# Minibinder design against a Fibrobacter pyridoxamine 5'-phosphate oxidase family protein

The target is a pyridoxamine 5'-phosphate oxidase family protein from Fibrobacter sp., or possibly one domain of it.

Target sequence: MTRHQVFALIEEMIDETSAAVLVTVDKEKLPHVRWVTPGCIGERQGAIFMVSGSQSAKVEQIRANPSAEMLFQTKTLDKILHVSGRINLLFNPSIRAETLECIGRNLHVFWKITPPESELVVLEFIISGAMLYVPQSGLRETVKFEAES

Starting binder sequence: MKIDYEEFKKEIKQLFKEGFSGESILNLIIKIARAYIIDDPGNIDKFIELLRFYRKLVKKKEENQ

Predicted structure:
Amino acid sequence: MTRHQVFALIEEMIDETSAAVLVTVDKEKLPHVRWVTPGCIGERQGAIFMVSGSQSAKVEQIRANPSAEMLFQTKTLDKILHVSGRINLLFNPSIRAETLECIGRNLHVFWKITPPESELVVLEFIISGAMLYVPQSGLRETVKFEAES
Amino acid sequence: MKIDYEEFKKEIKQLFKEGFSGESILNLIIKIARAYIIDDPGNIDKFIELLRFYRKLVKKKEENQ
Repeated sequence: MTRHQVFALIEEMIDETSAAVLVTVDKEKLPHVRWVTPGCIGERQGAIFMVSGSQSAKVEQIRANPSAEMLFQTKTLDKILHVSGRINLLFNPSIRAETLECIGRNLHVFWKITPPESELVVLEFIISGAMLYVPQSGLRETVKFEAES
Repeated sequence: MKIDYEEFKKEIKQLFKEGFSGESILNLIIKIARAYIIDDPGNIDKFIELLRFYRKLVKKKEENQ
């Protein structure tokens, strides 16, 4: 499985489910997990984009430790994709507008649970590796990406 | 209540003309659109169109600098 195939699979899973699981680690090295609304931006290949309120617990955790994992899945669970990497916090208005344009139709509860006074920040998840799991066959295929700086 | 897309476009243009920053204009768009989306989730389509319009104006301003 190539890097290109991993991103194509992520796009397919996003199109189907509109959601993924994000795992962050806090300053005390304890894991935290939640659902997020991910998106792919065509001009910004190599990353997965999300938005969060700037004062959220996940943003505080990412500031302390940018290492993270994401889990994508198909609706039938016939394919499950584990993704590891690091998150950059992006604050400029251009990327905020672009990300909101990309994922906005999939943001449902987000608007009600995010305080109106909290500015939005973009989470740019840079993938360093992936593992595809196919439960029916027991297939586990691991890919490690070379860093693209 | 529905977003008046053409009226908001005029307001966005005017704010840029008056010298407000792209950041402050975006924050205002998000704040106003959020209220409309919470009231009526169907407003999300017009919010996406306003974001596209905003991005075009920002890109045009950057090209003219």

All structures and binding outcomes here are computed predictions, and none has been tested by experiment.

Round 1. The substitution I48->N replaces an isoleucine in the binder's third helix that lies against target E101, G104 and R105. Predicted affinity is much lower than for the starting design, which remains the reference. The variant has no reliable modeled placement on the target. Glycine leaves the target's helix backbone exposed, and a polar amide probably covers that patch less well than a hydrocarbon side chain.

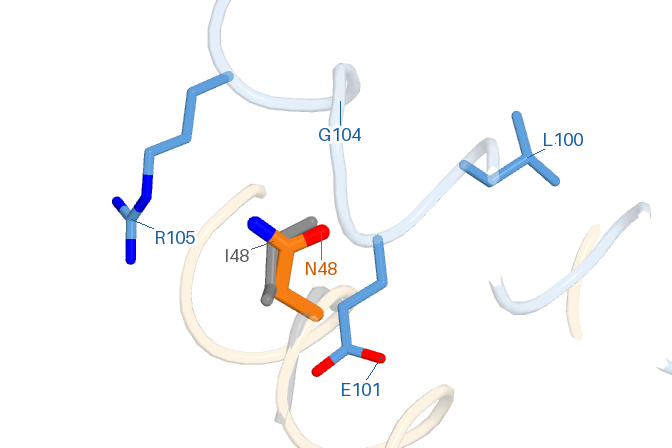
I48->N beside target L100, E101, G104 and R105, with the old side chain in gray, the new one in orange and target residues in blue. Each close-up shows one of several predicted models, with close polar atoms joined by dashes; the description keeps to bonds found in a majority of the models.

Round 2. This round combines I37->Y, I38->L, D45->E and R55->T. Both isoleucines touch target W111, and I38 also reaches K112. Binder D45 forms a salt bridge with target R105, while R55 contacts A97 and bridges to E98 and E101. The combination has lower predicted affinity and is dropped. Y37 adds target H108, and L38 and E45 keep their predecessors' partners, but T55 only touches E98. Losing two salt bridges is a plausible cost, even though binder K59 now pairs with target E98.

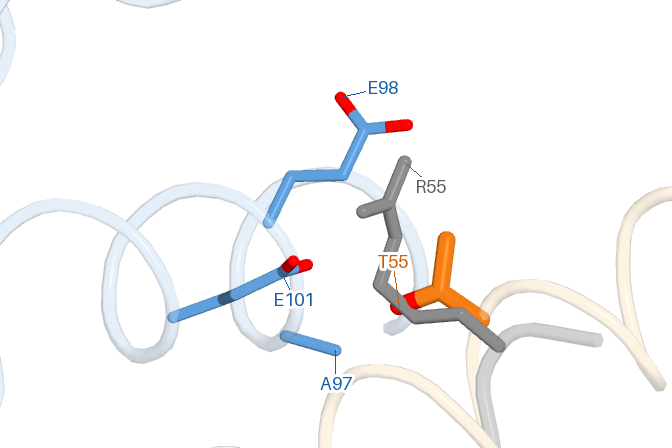
R55->T with target A97, E98 and E101.

Round 3. L26->R changes a leucine in the binder's second helix that rests on target P93, R96 and A97. Predicted affinity falls far below that of the reference, and no dependable complex emerges. Arginine would bring a positive charge into a largely nonpolar contact beside the target's own R96, which likely explains the loss.

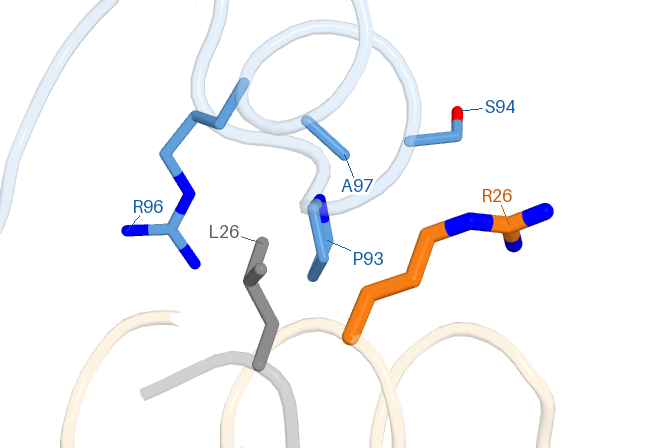
L26->R with target P93, S94, R96 and A97.

Round 4. G22->F alters a glycine in the second helix that only grazes target P93. Predicted affinity is higher, and this variant becomes the reference. F22 sits against P93, while binder E23 gives up its contact with that proline. The aromatic ring probably helps by covering nonpolar surface that glycine cannot reach.

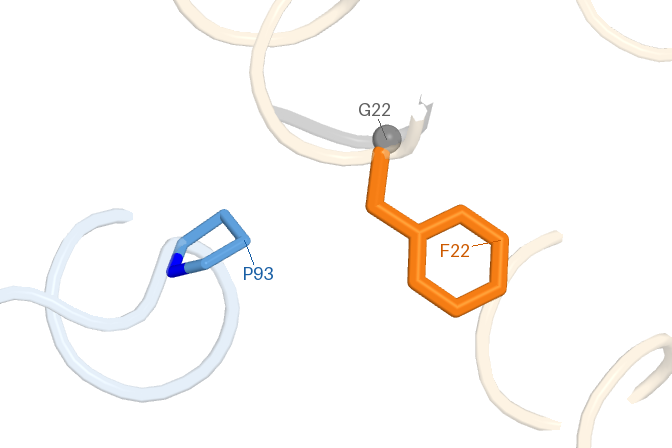
G22->F with target P93.

Round 5. I38->L is tried alone, at a position that in the current reference touches only target W111. Predicted affinity is essentially unchanged, so the reference keeps its isoleucine. Leucine reaches target K112 as well as W111, but the extra contact brings no evident benefit. Either aliphatic shape seems to suit this spot.

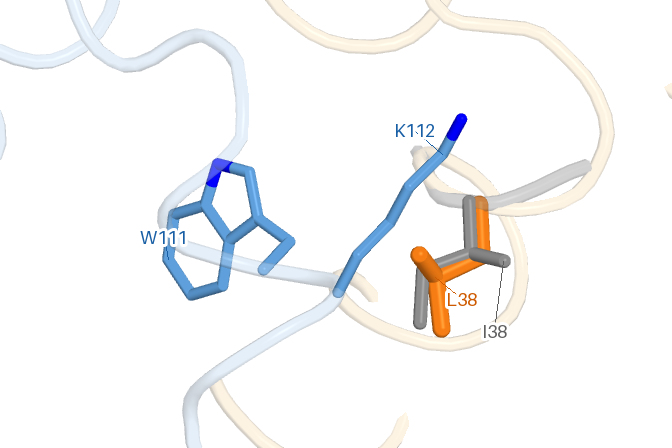
I38->L with target W111 and K112.

Round 6. The substitutions are F22->V, L26->R and I37->L. Binder F22 covers target P93, L26 meets P93, R96 and A97, and I37 leans on W111. The result is a much lower predicted affinity, and the reference stands. The modeled placement is too uncertain to assign contacts. L26->R was enough to cause such a loss in round 3, so little can be inferred about the other two substitutions.

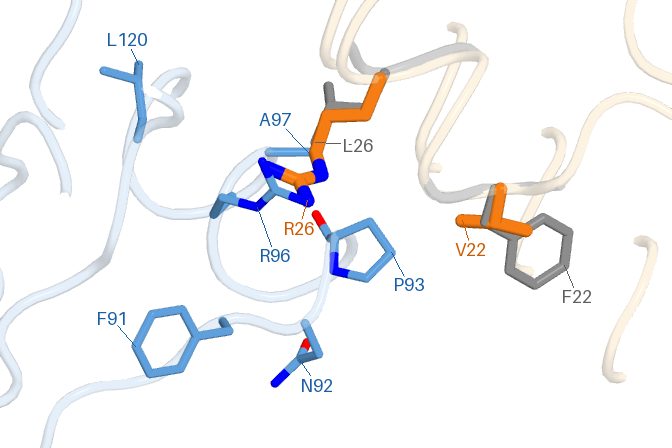
L26->R and F22->V laid onto the earlier design's pose, near target P93, R96 and A97.

Round 7. I30->P, I38->L, L51->A and R55->K enter together. Binder I30 contacts target L100 and L120, I38 contacts W111, and L51 spans A97, L100 and E101. R55 touches A97 and pairs with target E98 and E101. With these changes predicted affinity is far lower, and none is kept. No trustworthy binding geometry is found. Proline may disrupt the second helix, and alanine removes much of a central hydrophobic side chain, but their effects cannot be separated from the rest.

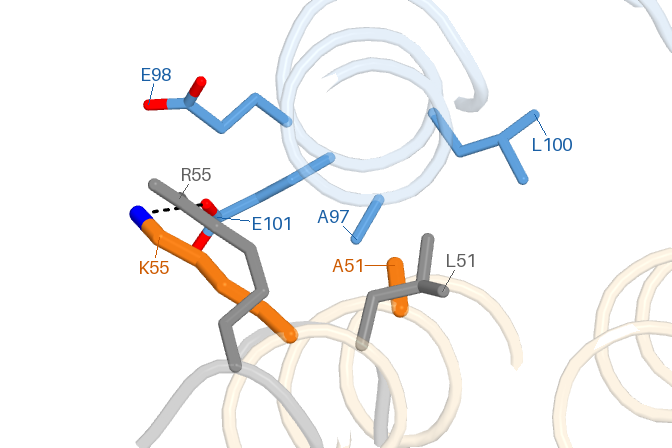
R55->K and L51->A with target A97, E98, L100 and E101.

Round 8. The set L26->Y, I37->T and R52->E changes the leucine over target P93, R96 and A97, an isoleucine against target W111, and an arginine that bridges to target E101. Predicted affinity is much lower, leaving the reference in place. The variant finds no convincing position on the target. Tyrosine may be too bulky, threonine offers less nonpolar surface, and E52 would face a like charge in target E101, so any of the three could contribute.

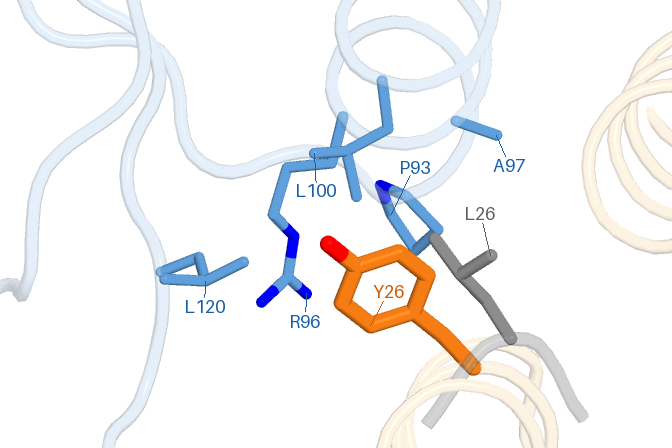
L26->Y with target P93, R96, A97, L100 and L120.

Round 9. Here the substitutions are E23->D, I38->L, E49->R and Y54->F. Binder E23 bridges to target R96 while lying near the like-charged E119, I38 touches W111, and Y54 touches A97. E49 has no persistent target contact. Together they give higher predicted affinity, and all four pass into the new reference. D23 keeps both charged neighbors, L38 adds target K112, F54 adds target P93, and R49 stays clear of the target. Since I38->L was neutral alone, the gain more likely involves the shorter acid, the less polar ring or an indirect effect of R49.

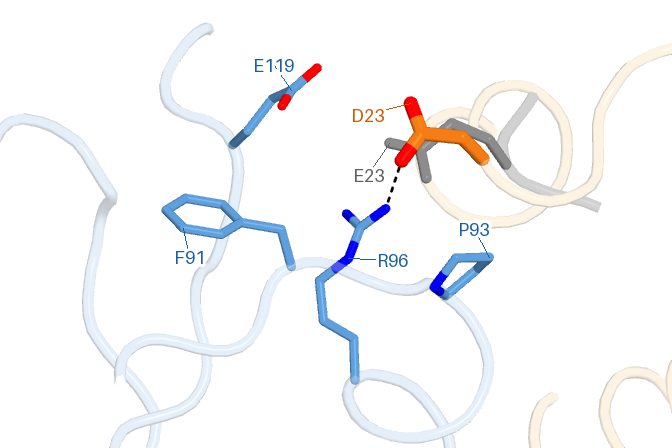
E23->D with target F91, P93, R96 and E119.

Round 10. F22->I, D45->G, I48->L and R52->N are applied together. Binder F22 covers target P93, I48 lies along E101, G104 and R105, and D45 and R52 form salt bridges with R105 and E101 respectively. Predicted affinity ends up far lower, and the variant is discarded. I22 and L48 retain the same partners, but G45 scarcely reaches target R105, N52 offers E101 a neutral hydrogen bond, and binder F54 leaves P93. The two missing salt bridges are likely contributors, and glycine may also weaken the helix.

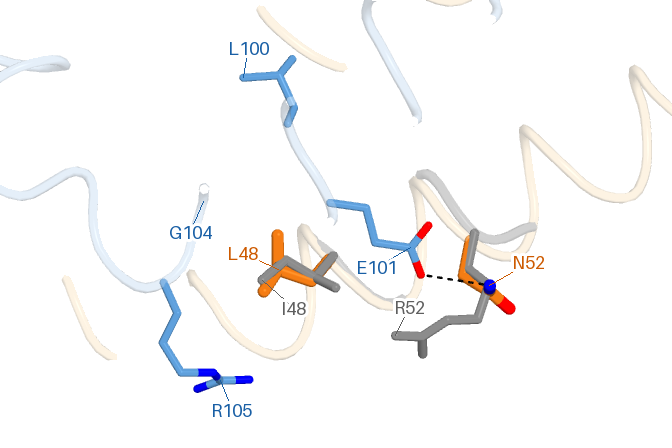
I48->L and R52->N with target L100, E101, G104 and R105.

Round 11. This variant carries L15->M, D45->E, F47->H and E62->L. Binder L15 makes no regular target contact, D45 pairs with target R105, F47 rests against W111, and E62 brushes S94. Its predicted affinity is much lower, so the reference holds. E45 preserves the salt bridge, but H47 loses W111, and neither M15 nor L62 engages the target. Binder I44 and I48 also lose target G104 and R105 respectively, while D23 gains P93 and moves clear of E119. A more polar ring beside the tryptophan is a reasonable suspect, though it is not tested alone.

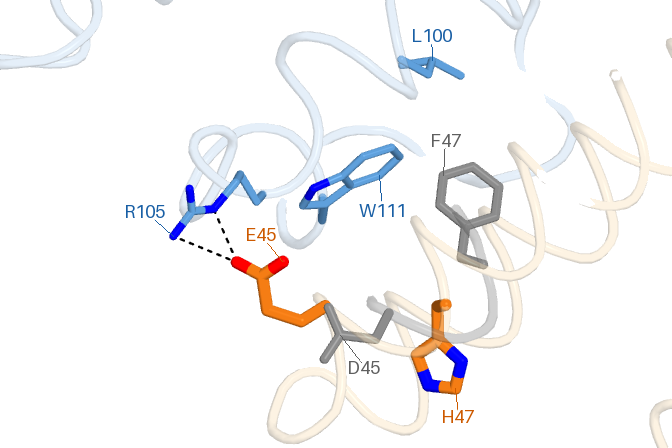
D45->E and F47->H with target L100, R105 and W111.

Round 12. The round joins L26->M, R52->E, F54->Y and R55->Q. Binder L26 and F54 both touch target P93 and A97, with L26 also meeting R96, and the two arginines supply the salt bridges to target E98 and E101. The prediction is for much lower affinity, and nothing carries forward. The complex cannot be modeled with confidence. Removing both positive charges and adding a negative one opposite the target's glutamates probably accounts for much of the loss.

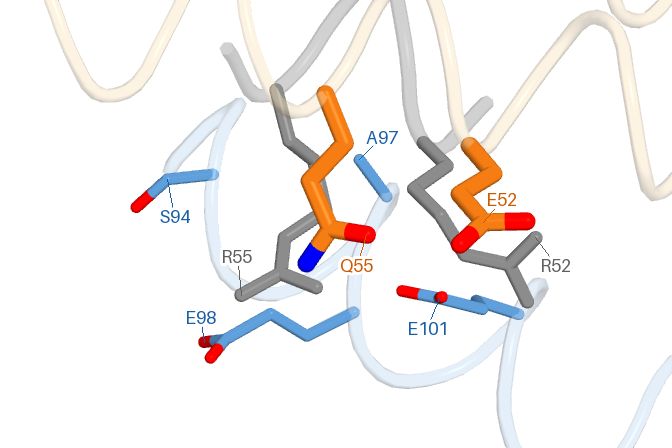
R55->Q and R52->E with target S94, A97, E98 and E101.

Round 13. R55->A, on its own, shortens the arginine that contacts target A97 and bridges to E98 and E101. Predicted affinity is far lower, so R55 stays. Alanine makes only glancing contact with A97 and E98, and binder L26 loses A97. New contacts from binder I30, V58 and K59 to target W111, S94 and E43, respectively, do not compensate. The arginine's reach and charge both appear useful, consistent with round 2.

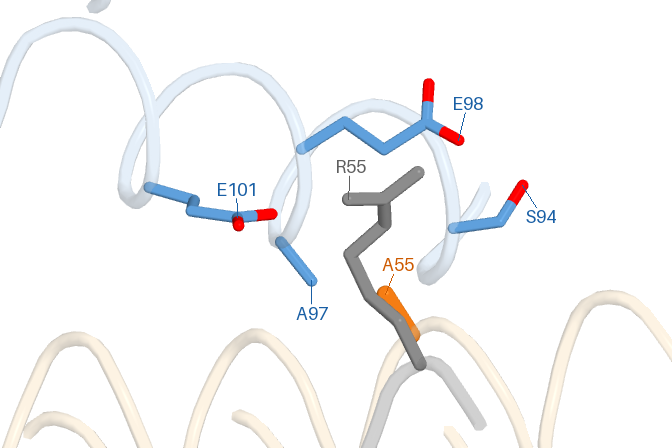
R55->A with target S94, A97, E98 and E101.

Round 14. L26->M, F47->Y and I48->H change three hydrophobic binder residues. L26 meets target P93, R96 and A97, F47 meets W111, and I48 meets E101, G104 and R105. This trio has much lower predicted affinity and is set aside. Its position on the target is unresolved. Histidine may suit the surface over G104 as poorly as asparagine did, although the other substitutions could share responsibility.

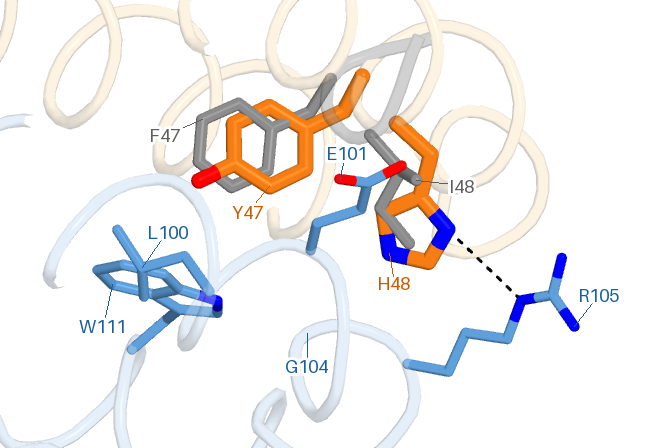
I48->H and F47->Y with target L100, E101, G104, R105 and W111.

Round 15. D23->E lengthens the binder acid that pairs with target R96 and sits near E119. Predicted affinity is lower, and the reference keeps aspartate. Glutamate has the same charged neighbors, while binder F54 loses target P93. These contacts do not clearly explain the difference, but the isolated reversal suggests that D23 contributed to the gain in round 9.

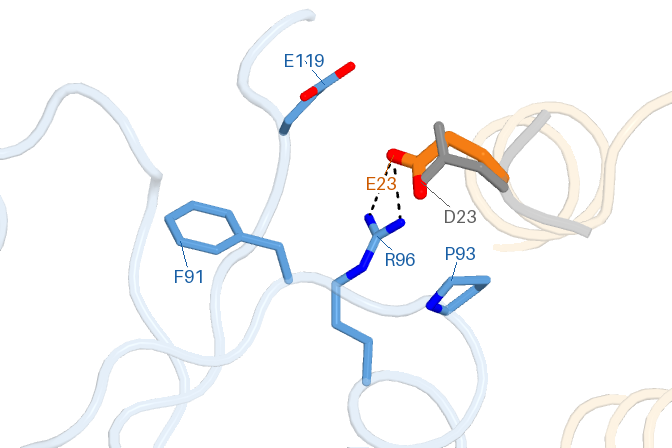
D23->E with target F91, P93, R96 and E119.

Round 16. Of the substitutions M1->S, I44->A and L57->M, only the second changes a residue in steady contact with the target, at G104 and R105. Higher predicted affinity makes this variant the reference. A44 only skims those residues, and S1 and M57 remain outside the interface. Binder I30 gains target W111, F47 gains L100, and D23 is no longer close to E119, while I48 loses E101 and F54 loses P93. The smaller side chain may let the helices settle differently, though none of the three substitutions can be credited individually.

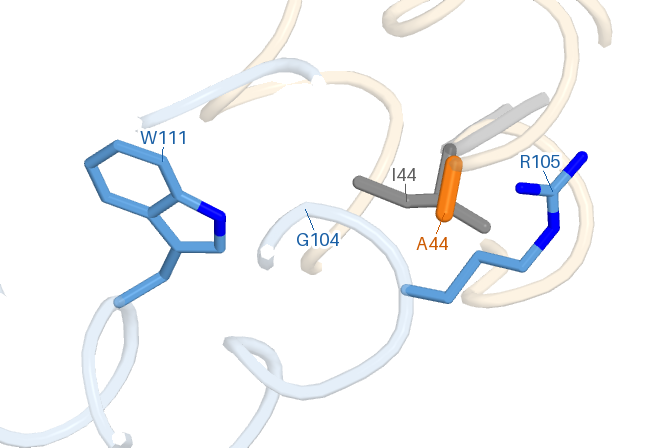
I44->A with target G104, R105 and W111.

Round 17. I37->T is now tested alone, at a binder position that leans on target W111. It gives lower predicted affinity and is not adopted. Threonine still touches the tryptophan, but its smaller, partly polar side chain probably covers the ring less effectively.

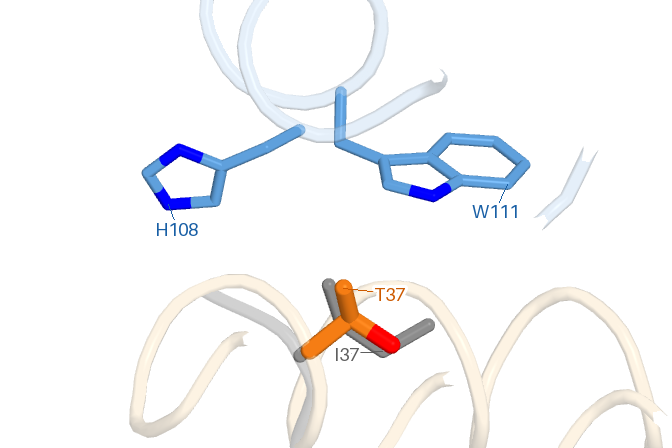
I37->T with target H108 and W111.

Round 18. D23->E, I30->V, L38->Y and P41->L are combined. Binder D23 pairs with target R96, I30 touches L100, W111 and L120, L38 touches W111 and K112, and P41 has no lasting target contact. Predicted affinity is lower than that of the reference, which is retained. E23 keeps R96 but approaches target E119, V30 loses L100, Y38 loses K112, and L41 adds no contact. Binder F47 also loses L100 and N27 loses its hydrogen bond to R96, while A33 gains W111. Binder R34 trades a hydrogen bond to the backbone of target W111 for bonds to those of P115 and S118. D23->E was unfavorable alone, and poorer coverage of L100 may add to the cost.

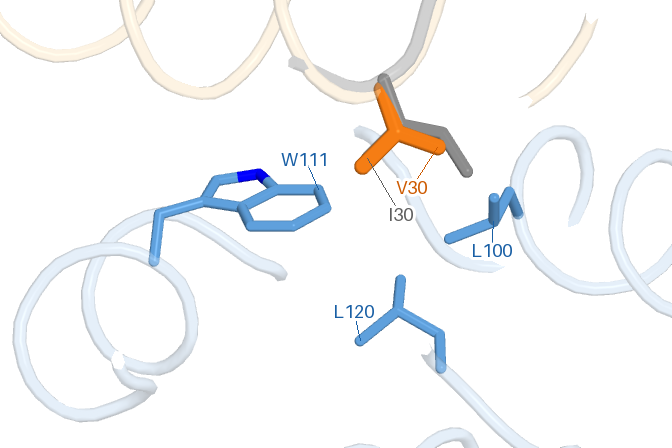
I30->V with target L100, W111 and L120.

Round 19. L28->A, I32->V and N64->Q all affect binder residues without sustained target contact. Predicted affinity is about the same, and the reference is unchanged. The new side chains also stay off the target, although binder D23 again lies near target E119. Their location outside the interface probably explains the tolerance.

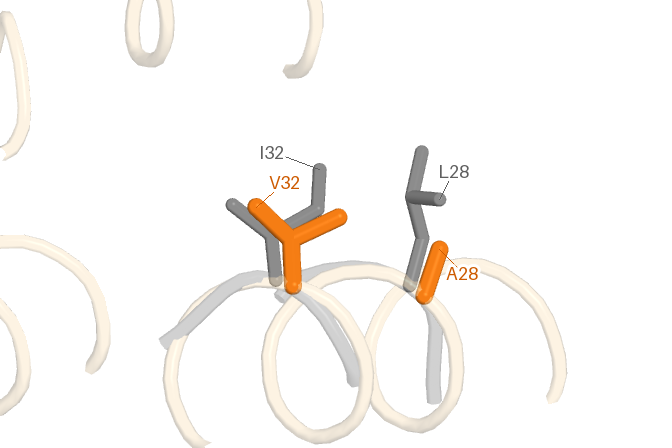
L28->A and I32->V, with no target residue close enough to be drawn.

The best design overall is the reference from round 16, with much higher predicted affinity than the start and a confidently modeled interface. It carries M1->S, G22->F, E23->D, I38->L, I44->A, E49->R, Y54->F and L57->M.

Final binder sequence: SKIDYEEFKKEIKQLFKEGFSFDSILNLIIKIARAYILDDPGNADKFIRLLRFFRKMVKKKEENQ

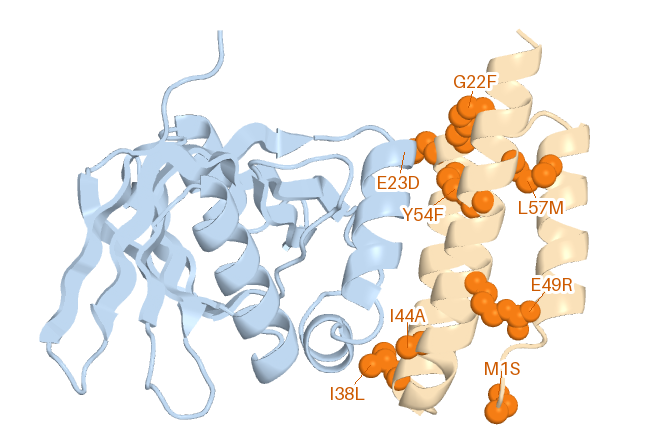
The whole final complex, with the target in pale blue, the binder in pale orange and side chains that differ from the start as orange spheres.

For this target, the predictions favor two binder helices that cover a nonpolar strip running from target P93 and A97 through L100 and G104 to W111. Binder F22, L26 and F54 cover the P93 and A97 end, I30, F47 and L51 surround L100, and I48 lies over G104. At target W111, the favored design uses I30, I37, F47 and either leucine or isoleucine at binder position 38. Added bulk helps at position 22, whereas alanine is enough at position 44.

Around that strip, the predictions favor complementary charges: binder R52 and R55 opposite target E101 and E98, D45 opposite R105, and aspartate rather than glutamate at position 23 opposite R96. Binder N27 hydrogen-bonds to target R96 and R34 to the backbone of W111 and T114, though neither is ever substituted.

Single substitutions argue most directly against arginine at binder position 26, asparagine at 48, threonine at 37 and alanine at 55. Combined substitutions also suggest avoiding an acid at 52, histidine at 47, and proline or glycine at helical contact positions.